Antibody Fv design against Blepharisma stoltei 4a-hydroxytetrahydrobiopterin dehydratase

The binder covers a largely helical surface of 4a-hydroxytetrahydrobiopterin dehydratase from Blepharisma stoltei, along with a loop near the N-terminus. All structures and outcomes here are computed, and none has been tested experimentally.

Target sequence: MQINQYGLSIIKMLRKFASQVSLNQLKELKSLLPSWSVSHDSSELRKTFYFNNSQEAWDFVETVGKIAAKNQCPPAWSLSHNSVAIKFPPESKQELTNGQVWLASFMDKAGAHIKQDESMAD

Starting Fv sequence: VH: QVQLVQSGGGLVKPGGSLRLSCAASGFTSPIYEDSWIRQAPGKGLEWVSDIDGEIGYPEYADFVKGRLTISRDNVKNSMYLHMNSLRVEDTAVYYCARDTEEEEVWGQGTLVTVSA VL: EIVMTQSPGTLSLSPGETATLSCRASQMISSFLLAWYQQRRGQAPRLLIYGASNRETDTPDRFRGSGSGTDFILTISRLEPEDFAVYYCQYFQRTSKTFGQGTKLEIK

The predicted pose of the binder on its target:
């Protein structure tokens, strides 16, 4: 797929799934989340976001954290200087939810906007 | 049960401004995306803008060029299209739509006429 | 940018017949991003098919979507009077949500 490298709205495709996302369903969605790593043997998503500075990384965590709390779809994450590492589901024995897959797609959008907005404000 | 009710259209001169409103009711899904789509008389559908959820980031079609902006009032569960520097070619019926995990719902449409 | 071209522009048929509407993308697209909409005269559009082939809730099973890559088809079997409307295909992605120009399905 060479169509779009930025975040995609996947809401319609989530209608195909129950509240939990199987590994087969996640592999089906992989083309819509091209920057995310999918585990070979479990429904697991991983990505590390890299920012130009720590303020951007903090802004990302703050923005995404508010949405994750409101939508009850928390990641496992860690912030290190200019990077934020993300894992869904947060615990390896948990099942991957539609909300977590949606939040992954939102994070791609948020990351792009934060880097672009702060750069242009300079 | 779920619905989008639109208001705020009308007749305006070129260079003028309007604010379109779209009030949502009956929705329970926390995951959604709101959009504006327009249709010039006798013409097809044209996407204008959208915004994800309550704290989403807006996106705009290239022809908008900063003249139209989308916003949301979460207390009123309403979305707005702020229209400035209007041109005759902006004459259209403007629809709002909400996409959720269950369904996609459209408002009834609001006519905007830009004429000298 | 990706252009969606629909054919025919107008299709004249009688109730009971089968309609075949075509939508072609200017380059390959993911079928997951292809939708079909119906707009009856004087009404807002409504979603019929998403992901190229999945029927929206309340879409009758006589509506069938198919295709991939650049070529997509909407087939409407046993046309009912209420099916005579304008149909749009849509390719949607975050930065561009492009509709085809529409196919008008009218009574012969």
């Amino acid at each position: 797929m060479q169509i779009n490298q930025y975040g995609l709205s996947i809401i319609k495709m989530l209608r195909k799934f129950a509240s939990q996302v199987s590994l087969n369903q996640l592999k089906e969605l992989k083309s819509l989340l091209p920057s995310w790593s999918v585990s070979h043997d479990s429904s697991e998503l991983r990505k590390t976001f890299y920012f130009n500075n720590s303020q951007e990384a903090w802004d990302f965590v703050e923005t995404v954290g508010k949405i994750a709390a409101k939508n009850q779809c928390p990641p496992a994450w860690s912030l290190s200087h200019n990077s934020v590492a993300i894992k869904f589901p947060p615990e390896s024995k948990q099942e991957l939810t539609n909300g977590q897959v949606w939040l992954a797609s939102f994070m791609d959008k948020a990351g792009a906007h934060i880097k672009q907005d702060e750069s242009m404000a300079d | 049960q779920v619905q989008l009710v639109q208001s705020g259209g009308g007749l305006v001169k070129p260079g003028g401004s309007l604010r379109l409103s779209c009030a949502a009711s009956g929705f329970t899904s926390p995951i959604y995306e709101d959009s504006w789509i327009r249709q010039a008389p006798g013409k097809g559908l044209e996407w204008v803008s959208d915004i994800d959820g309550e704290i989403g980031y807006p996106e705009y079609a290239d022809f908008v060029k900063g003249r139209l902006t989308i916003s949301r009032d979460n207390v009123k569960n309403s979305m707005y299209l702020h229209m400035n520097s209007l041109r005759v070619e902006d004459t259209a019926v403007y629809y709002c739509a909400r996409d959720t995990e269950e369904e996609e719902v459209w408002g009834q449409g609001t006519l905007v006429t830009v004429s000298a | 940018e990706i252009v969606m071209t629909q054919s025919p522009g107008t299709l004249s048929l009688s109730p009971g017949e089968t309609a075949t509407l075509s939508c072609r993308a200017s380059q390959m697209i993911s079928s997951f991003l292809l939708a079909w909409y119906q707009q009856r005269r004087g009404q807002a559009p409504r979603l019929l098919i998403y992901g190229a082939s999945n029927r929206e809730t309340d879409t009758p099973d006589r509506f069938r979507g198919s295709g991939s890559g650049t070529d997509f088809i909407l087939t409407i079997s046993r046309l009912e009077p209420e099916d005579f409307a304008v149909y749009y295909c849509q390719y949607f992605q975050r930065t561009s949500k492009t509709f085809g120009q529409g196919t008008k399905l009218e009574i012969k």

Numbering runs sequentially along each chain. Binder residues are marked heavy-chain or light-chain, and unmarked residues belong to the target. Each step modifies the baseline, the best design so far, and is compared with it.

For heavy-chain Glu59Ser/light-chain Phe32Asn, we'd expect weaker binding than the baseline's. Light-chain Phe32 lies against Met13, Glu28 and Leu32, whereas the asparagine only hydrogen-bonds to Glu28. The serine trades a hydrogen bond with His113 for contact with Asn4, and the binder shifts. Lost hydrophobic cover is a plausible cause, though the changes are not separated.

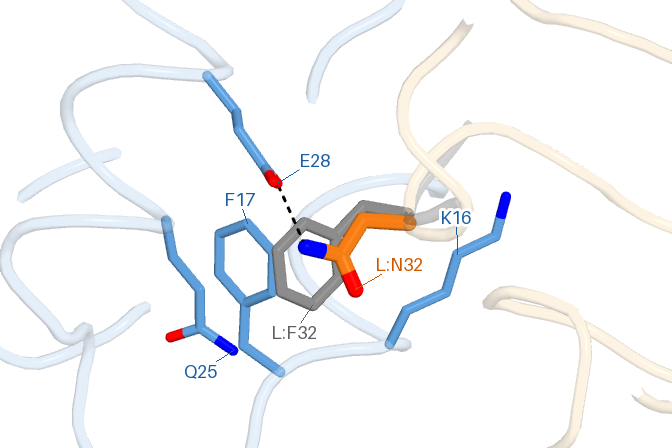
Light-chain Phe32Asn near Gln25 and Glu28, with the old binder overlaid on the new pose, the old side chain gray, the new one orange and target residues blue. Dashes in these pictures mark polar contacts in a single prediction; the text follows the consensus of the predictions, so the two can differ.

With heavy-chain Glu54Pro/light-chain Ile29Tyr, the binder is predicted to grip about the same, and the baseline stays. Proline replaces a salt bridge to Lys70 with simple packing, while the tyrosine only grazes Met1. That salt bridge appears dispensable.

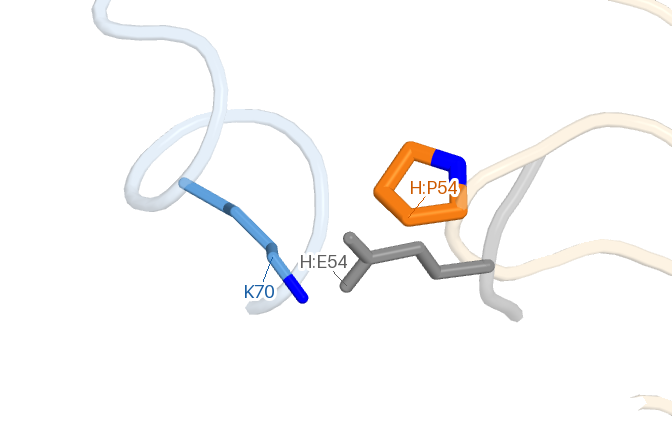
Heavy-chain Glu54Pro beside Lys70.

The predicted effect of light-chain Leu33Val/Tyr50Gln on affinity is detrimental. Valine still reaches Leu32. The glutamine keeps Lys12 and Lys16 and hydrogen-bonds to the Lys12 backbone, but gives up the tyrosine's contact with Arg15. A broad ring may suit the long stems of these basic residues better.

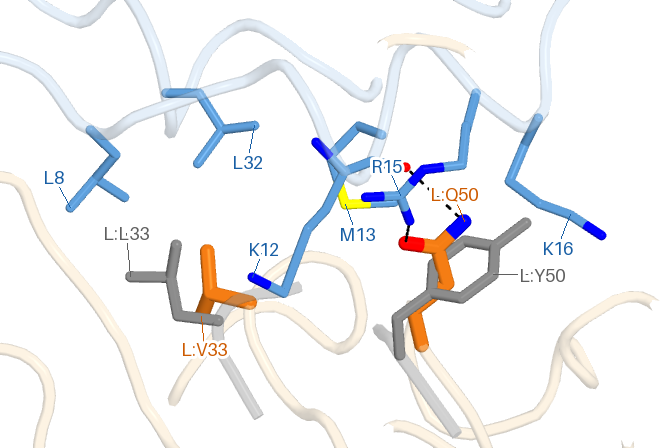
Light-chain Leu33Val/Tyr50Gln with Lys12, Arg15, Lys16 and Leu32.

The heavy-chain Ile55Glu/Glu103Ser variant brings no predicted gain or loss and is set aside. The new glutamate rests on Ile67 as the isoleucine did. Serine preserves the backbone hydrogen bond to Arg15, which needs no particular side chain.

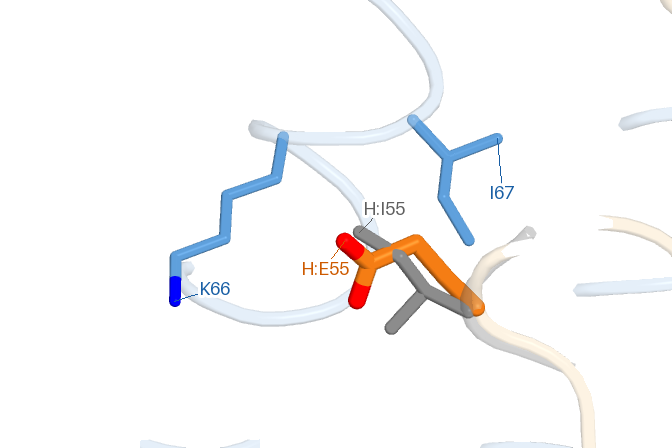
Heavy-chain Ile55Glu beside Lys66 and Ile67.

Given heavy-chain Asp99Phe/Glu103Trp, the binder is expected to bind far less readily. No reliable pose emerges, so there are no new contacts to read. Heavy-chain Asp99 normally forms salt bridges with Lys12 and Arg15, and replacing two acids with bulky rings probably suits this basic patch poorly.

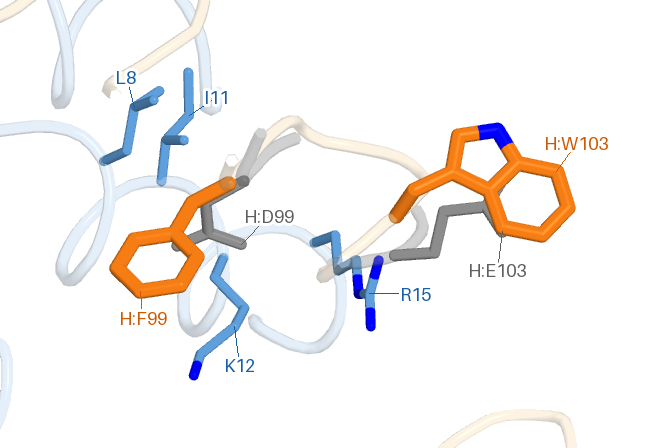
Heavy-chain Asp99Phe/Glu103Trp with Ile11, Lys12 and Arg15.

For heavy-chain Glu54Gln/light-chain Phe32Trp, we'd expect stronger binding, and both changes enter the baseline. The pose shifts, and the glutamine leaves Lys70 to lie against Ile67, Trp102 and Phe106, a hydrophobic patch likely to welcome a neutral side chain more than an acid. Tryptophan keeps Glu28 and Leu32 while exchanging Met13 for Gln25, and light-chain Ser30 gains a hydrogen bond to Glu28. Either change could account for the gain.

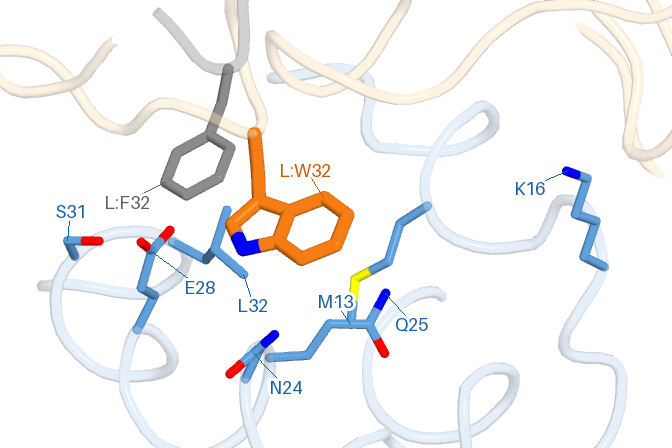
Light-chain Phe32Trp with Met13, Gln25, Glu28 and Leu32.

With heavy-chain Glu101Arg/light-chain Leu33Met, the modelled grip is about the same, so neither is kept. Arginine retains Leu14, adds Phe17 and hydrogen-bonds to Asn71. Methionine loses Leu32 and only brushes Ser31. The effects may cancel, or both may be small.

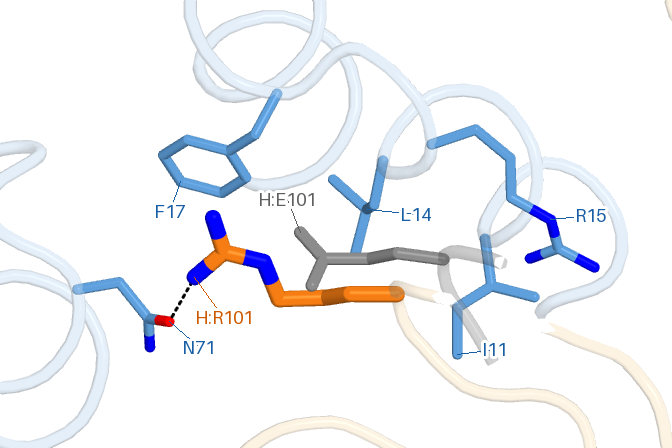
Heavy-chain Glu101Arg with Leu14, Phe17 and Asn71.

Heavy-chain Glu33Ser/Asp52Gly has a detrimental effect on computed affinity. In this baseline both acids form salt bridges with Lys109. Serine preserves a hydrogen bond to Ser9, but both bridges go, and glycine also gives up contact with Phe106. Leaving Lys109 without either partner is a likely cost.

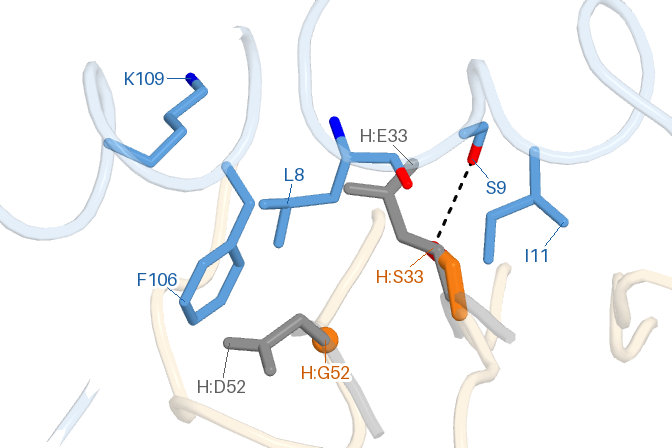
Heavy-chain Glu33Ser/Asp52Gly with Ser9, Phe106 and Lys109.

The heavy-chain Tyr57Arg/light-chain Ser31Gly variant is predicted to be level with the baseline, which stands. The tyrosine spans Phe106, Lys109, Ala110 and His113, while arginine keeps only His113, and heavy-chain Asp52 loses its bridge to Lys109. Glycine skims Glu28 as serine did. The contacts do not explain why so much loss is tolerated.

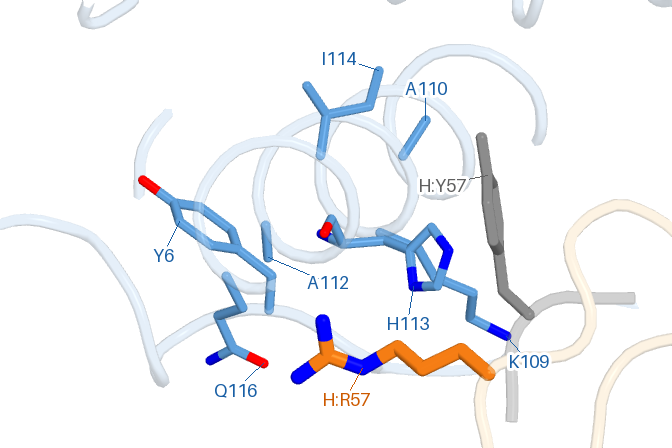
Heavy-chain Tyr57Arg with Lys109, Ala110 and His113.

Carrying heavy-chain Glu59Val/light-chain Thr95Gly, the binder is expected to bind as before, and the pair is not adopted. Valine touches Gly7 in place of the glutamate's contact with Lys109 and hydrogen bond to His113, suggesting that bond is optional. The glycine, like the threonine, barely reaches the N-terminal loop.

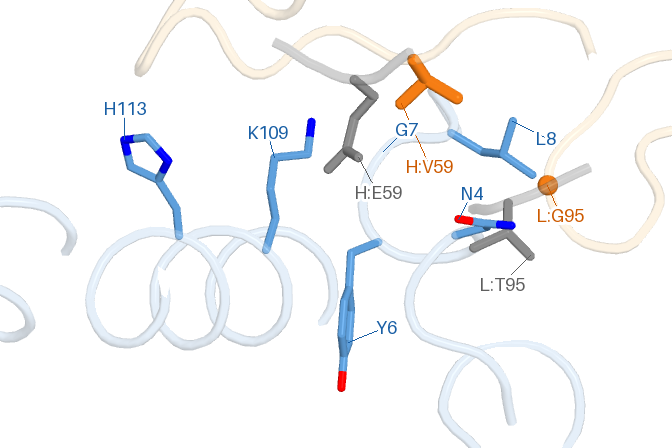
Heavy-chain Glu59Val/light-chain Thr95Gly with Asn4, Gly7, Lys109 and His113.

For heavy-chain Ile31Leu/Glu59Gln, we'd expect binding on par with the unchanged baseline. Leucine holds Leu14 and Trp102 but loses the isoleucine's contacts with Ile11 and Asn71, so a similar hydrophobe seems adequate. The glutamine leaves Lys109 and His113 and only grazes Tyr6, again without evident cost.

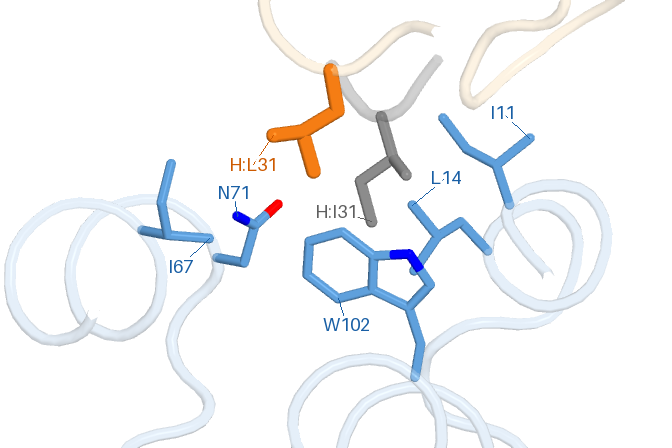
Heavy-chain Ile31Leu with Ile11, Leu14, Asn71 and Trp102.

With heavy-chain Ile55Thr/Glu59Asp, the binder is predicted to grip worse. The isoleucine covers Thr63, Ile67 and Phe106, and the smaller threonine reaches only Phe106. Aspartate exchanges the His113 hydrogen bond for a salt bridge with Lys109. Since heavy-chain position 59 has accepted valine and glutamine, the lost packing is the likelier cause.

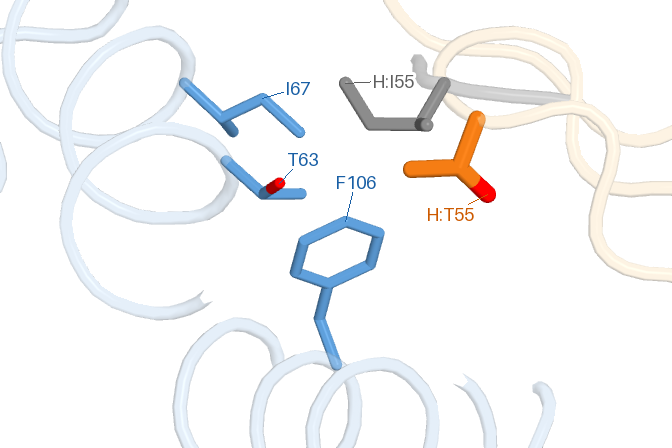
Heavy-chain Ile55Thr with Thr63, Ile67 and Phe106.

The expected effect of heavy-chain Ile31Val/light-chain Leu33Asp on affinity is detrimental. Valine keeps Ile11 and Trp102 and picks up Phe17, but loses Leu14 and Asn71. Aspartate barely meets Met13 and Leu32. Methionine lost the Leu32 packing without an overall penalty, so a charge beside these nonpolar residues may matter more than the missing contact.

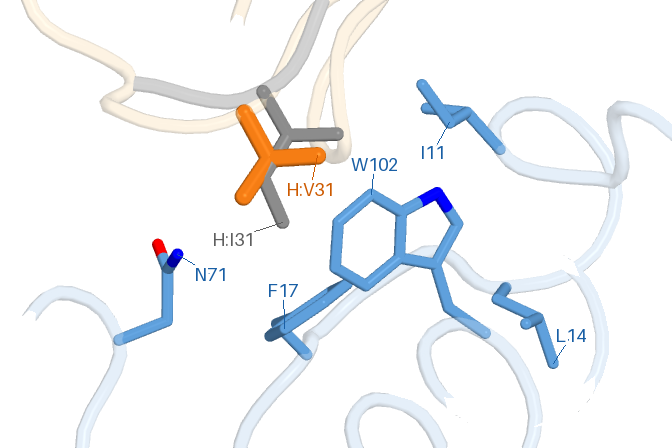
Heavy-chain Ile31Val with Ile11, Leu14, Phe17 and Trp102.

The heavy-chain Tyr32Ile/Ile55Thr variant is dropped, with far worse predicted binding. Threonine again reaches only Phe106. The new isoleucine meets Phe17, but the binder shifts, pulling heavy-chain Ile31 off Ile11 and Trp102, and heavy-chain Asp99 off Ile11. The tyrosine hardly touched Ile11, so it may instead support its loop, given that the previous threonine variant suffered less.

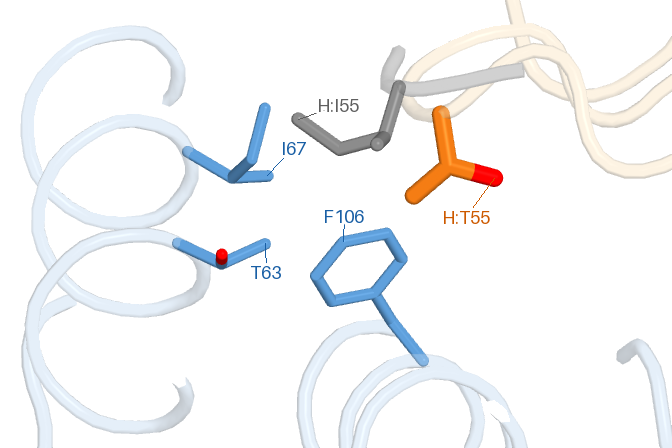
Heavy-chain Ile55Thr alongside Thr63, Ile67 and Phe106.

With light-chain Trp32Leu/Arg94Gly, the binder is expected to bind more readily, and this becomes the baseline. Leucine keeps Glu28 and Leu32 and exchanges Gln25 for Met13 and Leu29, suggesting a better fit among aliphatic side chains. Glycine removes a positive charge that only skimmed the N-terminal loop of this basic surface. Light-chain Asn54 regains contact with Lys16, while light-chain Ser30 loses its bond to Glu28. The credit cannot be divided between the changes.

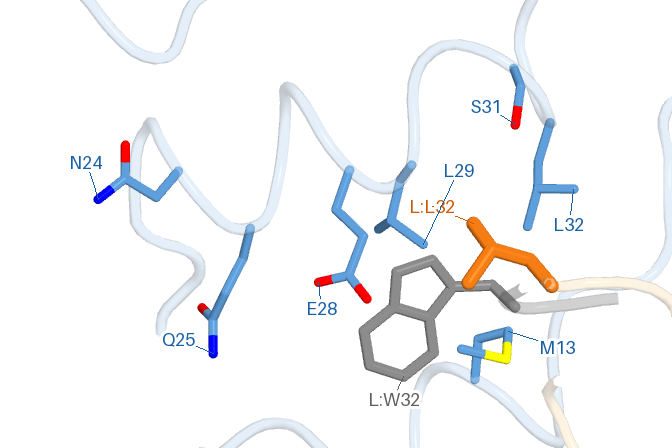
Light-chain Trp32Leu with Met13, Glu28, Leu29 and Leu32.

For heavy-chain Ile55Lys/Asp99Ile, we'd expect weaker binding. Lysine retains Thr63 but loses Ile67 and Phe106. The new isoleucine lies against Ile11 and Lys12 but cannot replace the aspartate's salt bridges to Lys12 and Arg15. Both losses plausibly contribute, despite new contacts with Phe17 elsewhere.

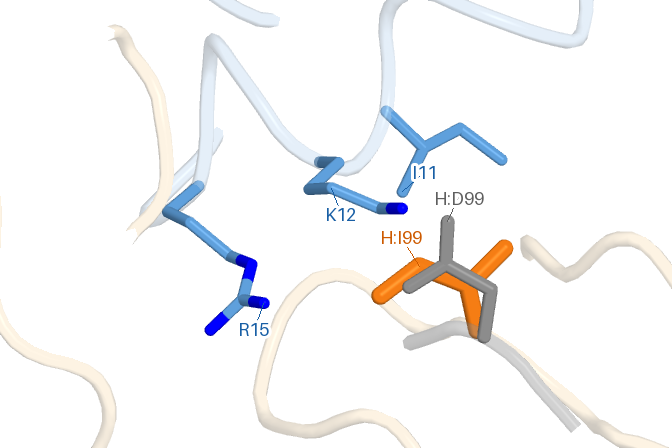
Heavy-chain Asp99Ile with Ile11, Lys12 and Arg15.

With heavy-chain Asp52Arg/light-chain Leu32Phe, the modelled grip is far worse. Arginine leaves Phe106 for Leu8 and brings a positive charge close to Lys109. The pose shifts, and heavy-chain Gln54 loses Ile67, Trp102 and Phe106. Phenylalanine, also present in the starting design, still covers Met13, Leu29 and Leu32, so charge repulsion is the stronger suspect.

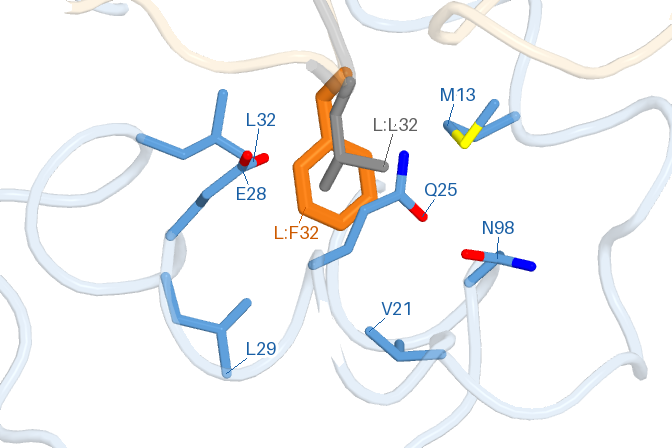
Light-chain Leu32Phe with Met13, Gln25, Leu29 and Leu32, the old binder overlaid on the new pose.

The best design overall carries heavy-chain Glu54Gln and light-chain Phe32Leu/Arg94Gly. It is predicted to bind better than the starting Fv, with a confidently modelled interface.

Final Fv sequence: VH: QVQLVQSGGGLVKPGGSLRLSCAASGFTSPIYEDSWIRQAPGKGLEWVSDIDGQIGYPEYADFVKGRLTISRDNVKNSMYLHMNSLRVEDTAVYYCARDTEEEEVWGQGTLVTVSA VL: EIVMTQSPGTLSLSPGETATLSCRASQMISSLLLAWYQQRRGQAPRLLIYGASNRETDTPDRFRGSGSGTDFILTISRLEPEDFAVYYCQYFQGTSKTFGQGTKLEIK

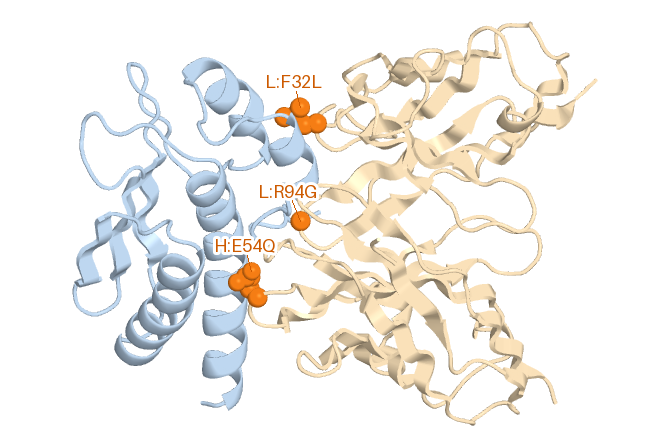
The whole final complex, with the target pale blue, the binder pale orange and side chains that differ from the start as orange spheres.

The predictions favor nonpolar cover on two patches, although every position was tested in a pair. Around Ile11, Ile67, Trp102 and Phe106, they favor isoleucine or leucine at heavy-chain 31, neutral glutamine at 54 and isoleucine at 55, where glutamate was tolerated in the starting pose. Around Met13, Leu29 and Leu32, they favor leucine at light-chain 32 and leucine or methionine at 33.

The basic residues call for acidic partners: heavy-chain Asp99 for Lys12 and Arg15, and heavy-chain Glu33 and Asp52 near Lys109. Light-chain Tyr50 against Lys12 and Arg15 and heavy-chain Tyr32 also appear worth keeping. Heavy-chain 57, 59 and 101 allow more variety, and light-chain 94 needs no side chain.

The predictions argue against hydrophobic replacements for heavy-chain Asp99, a positive charge at heavy-chain 52, threonine or lysine at heavy-chain 55, and small polar or acidic residues at light-chain 32 and 33.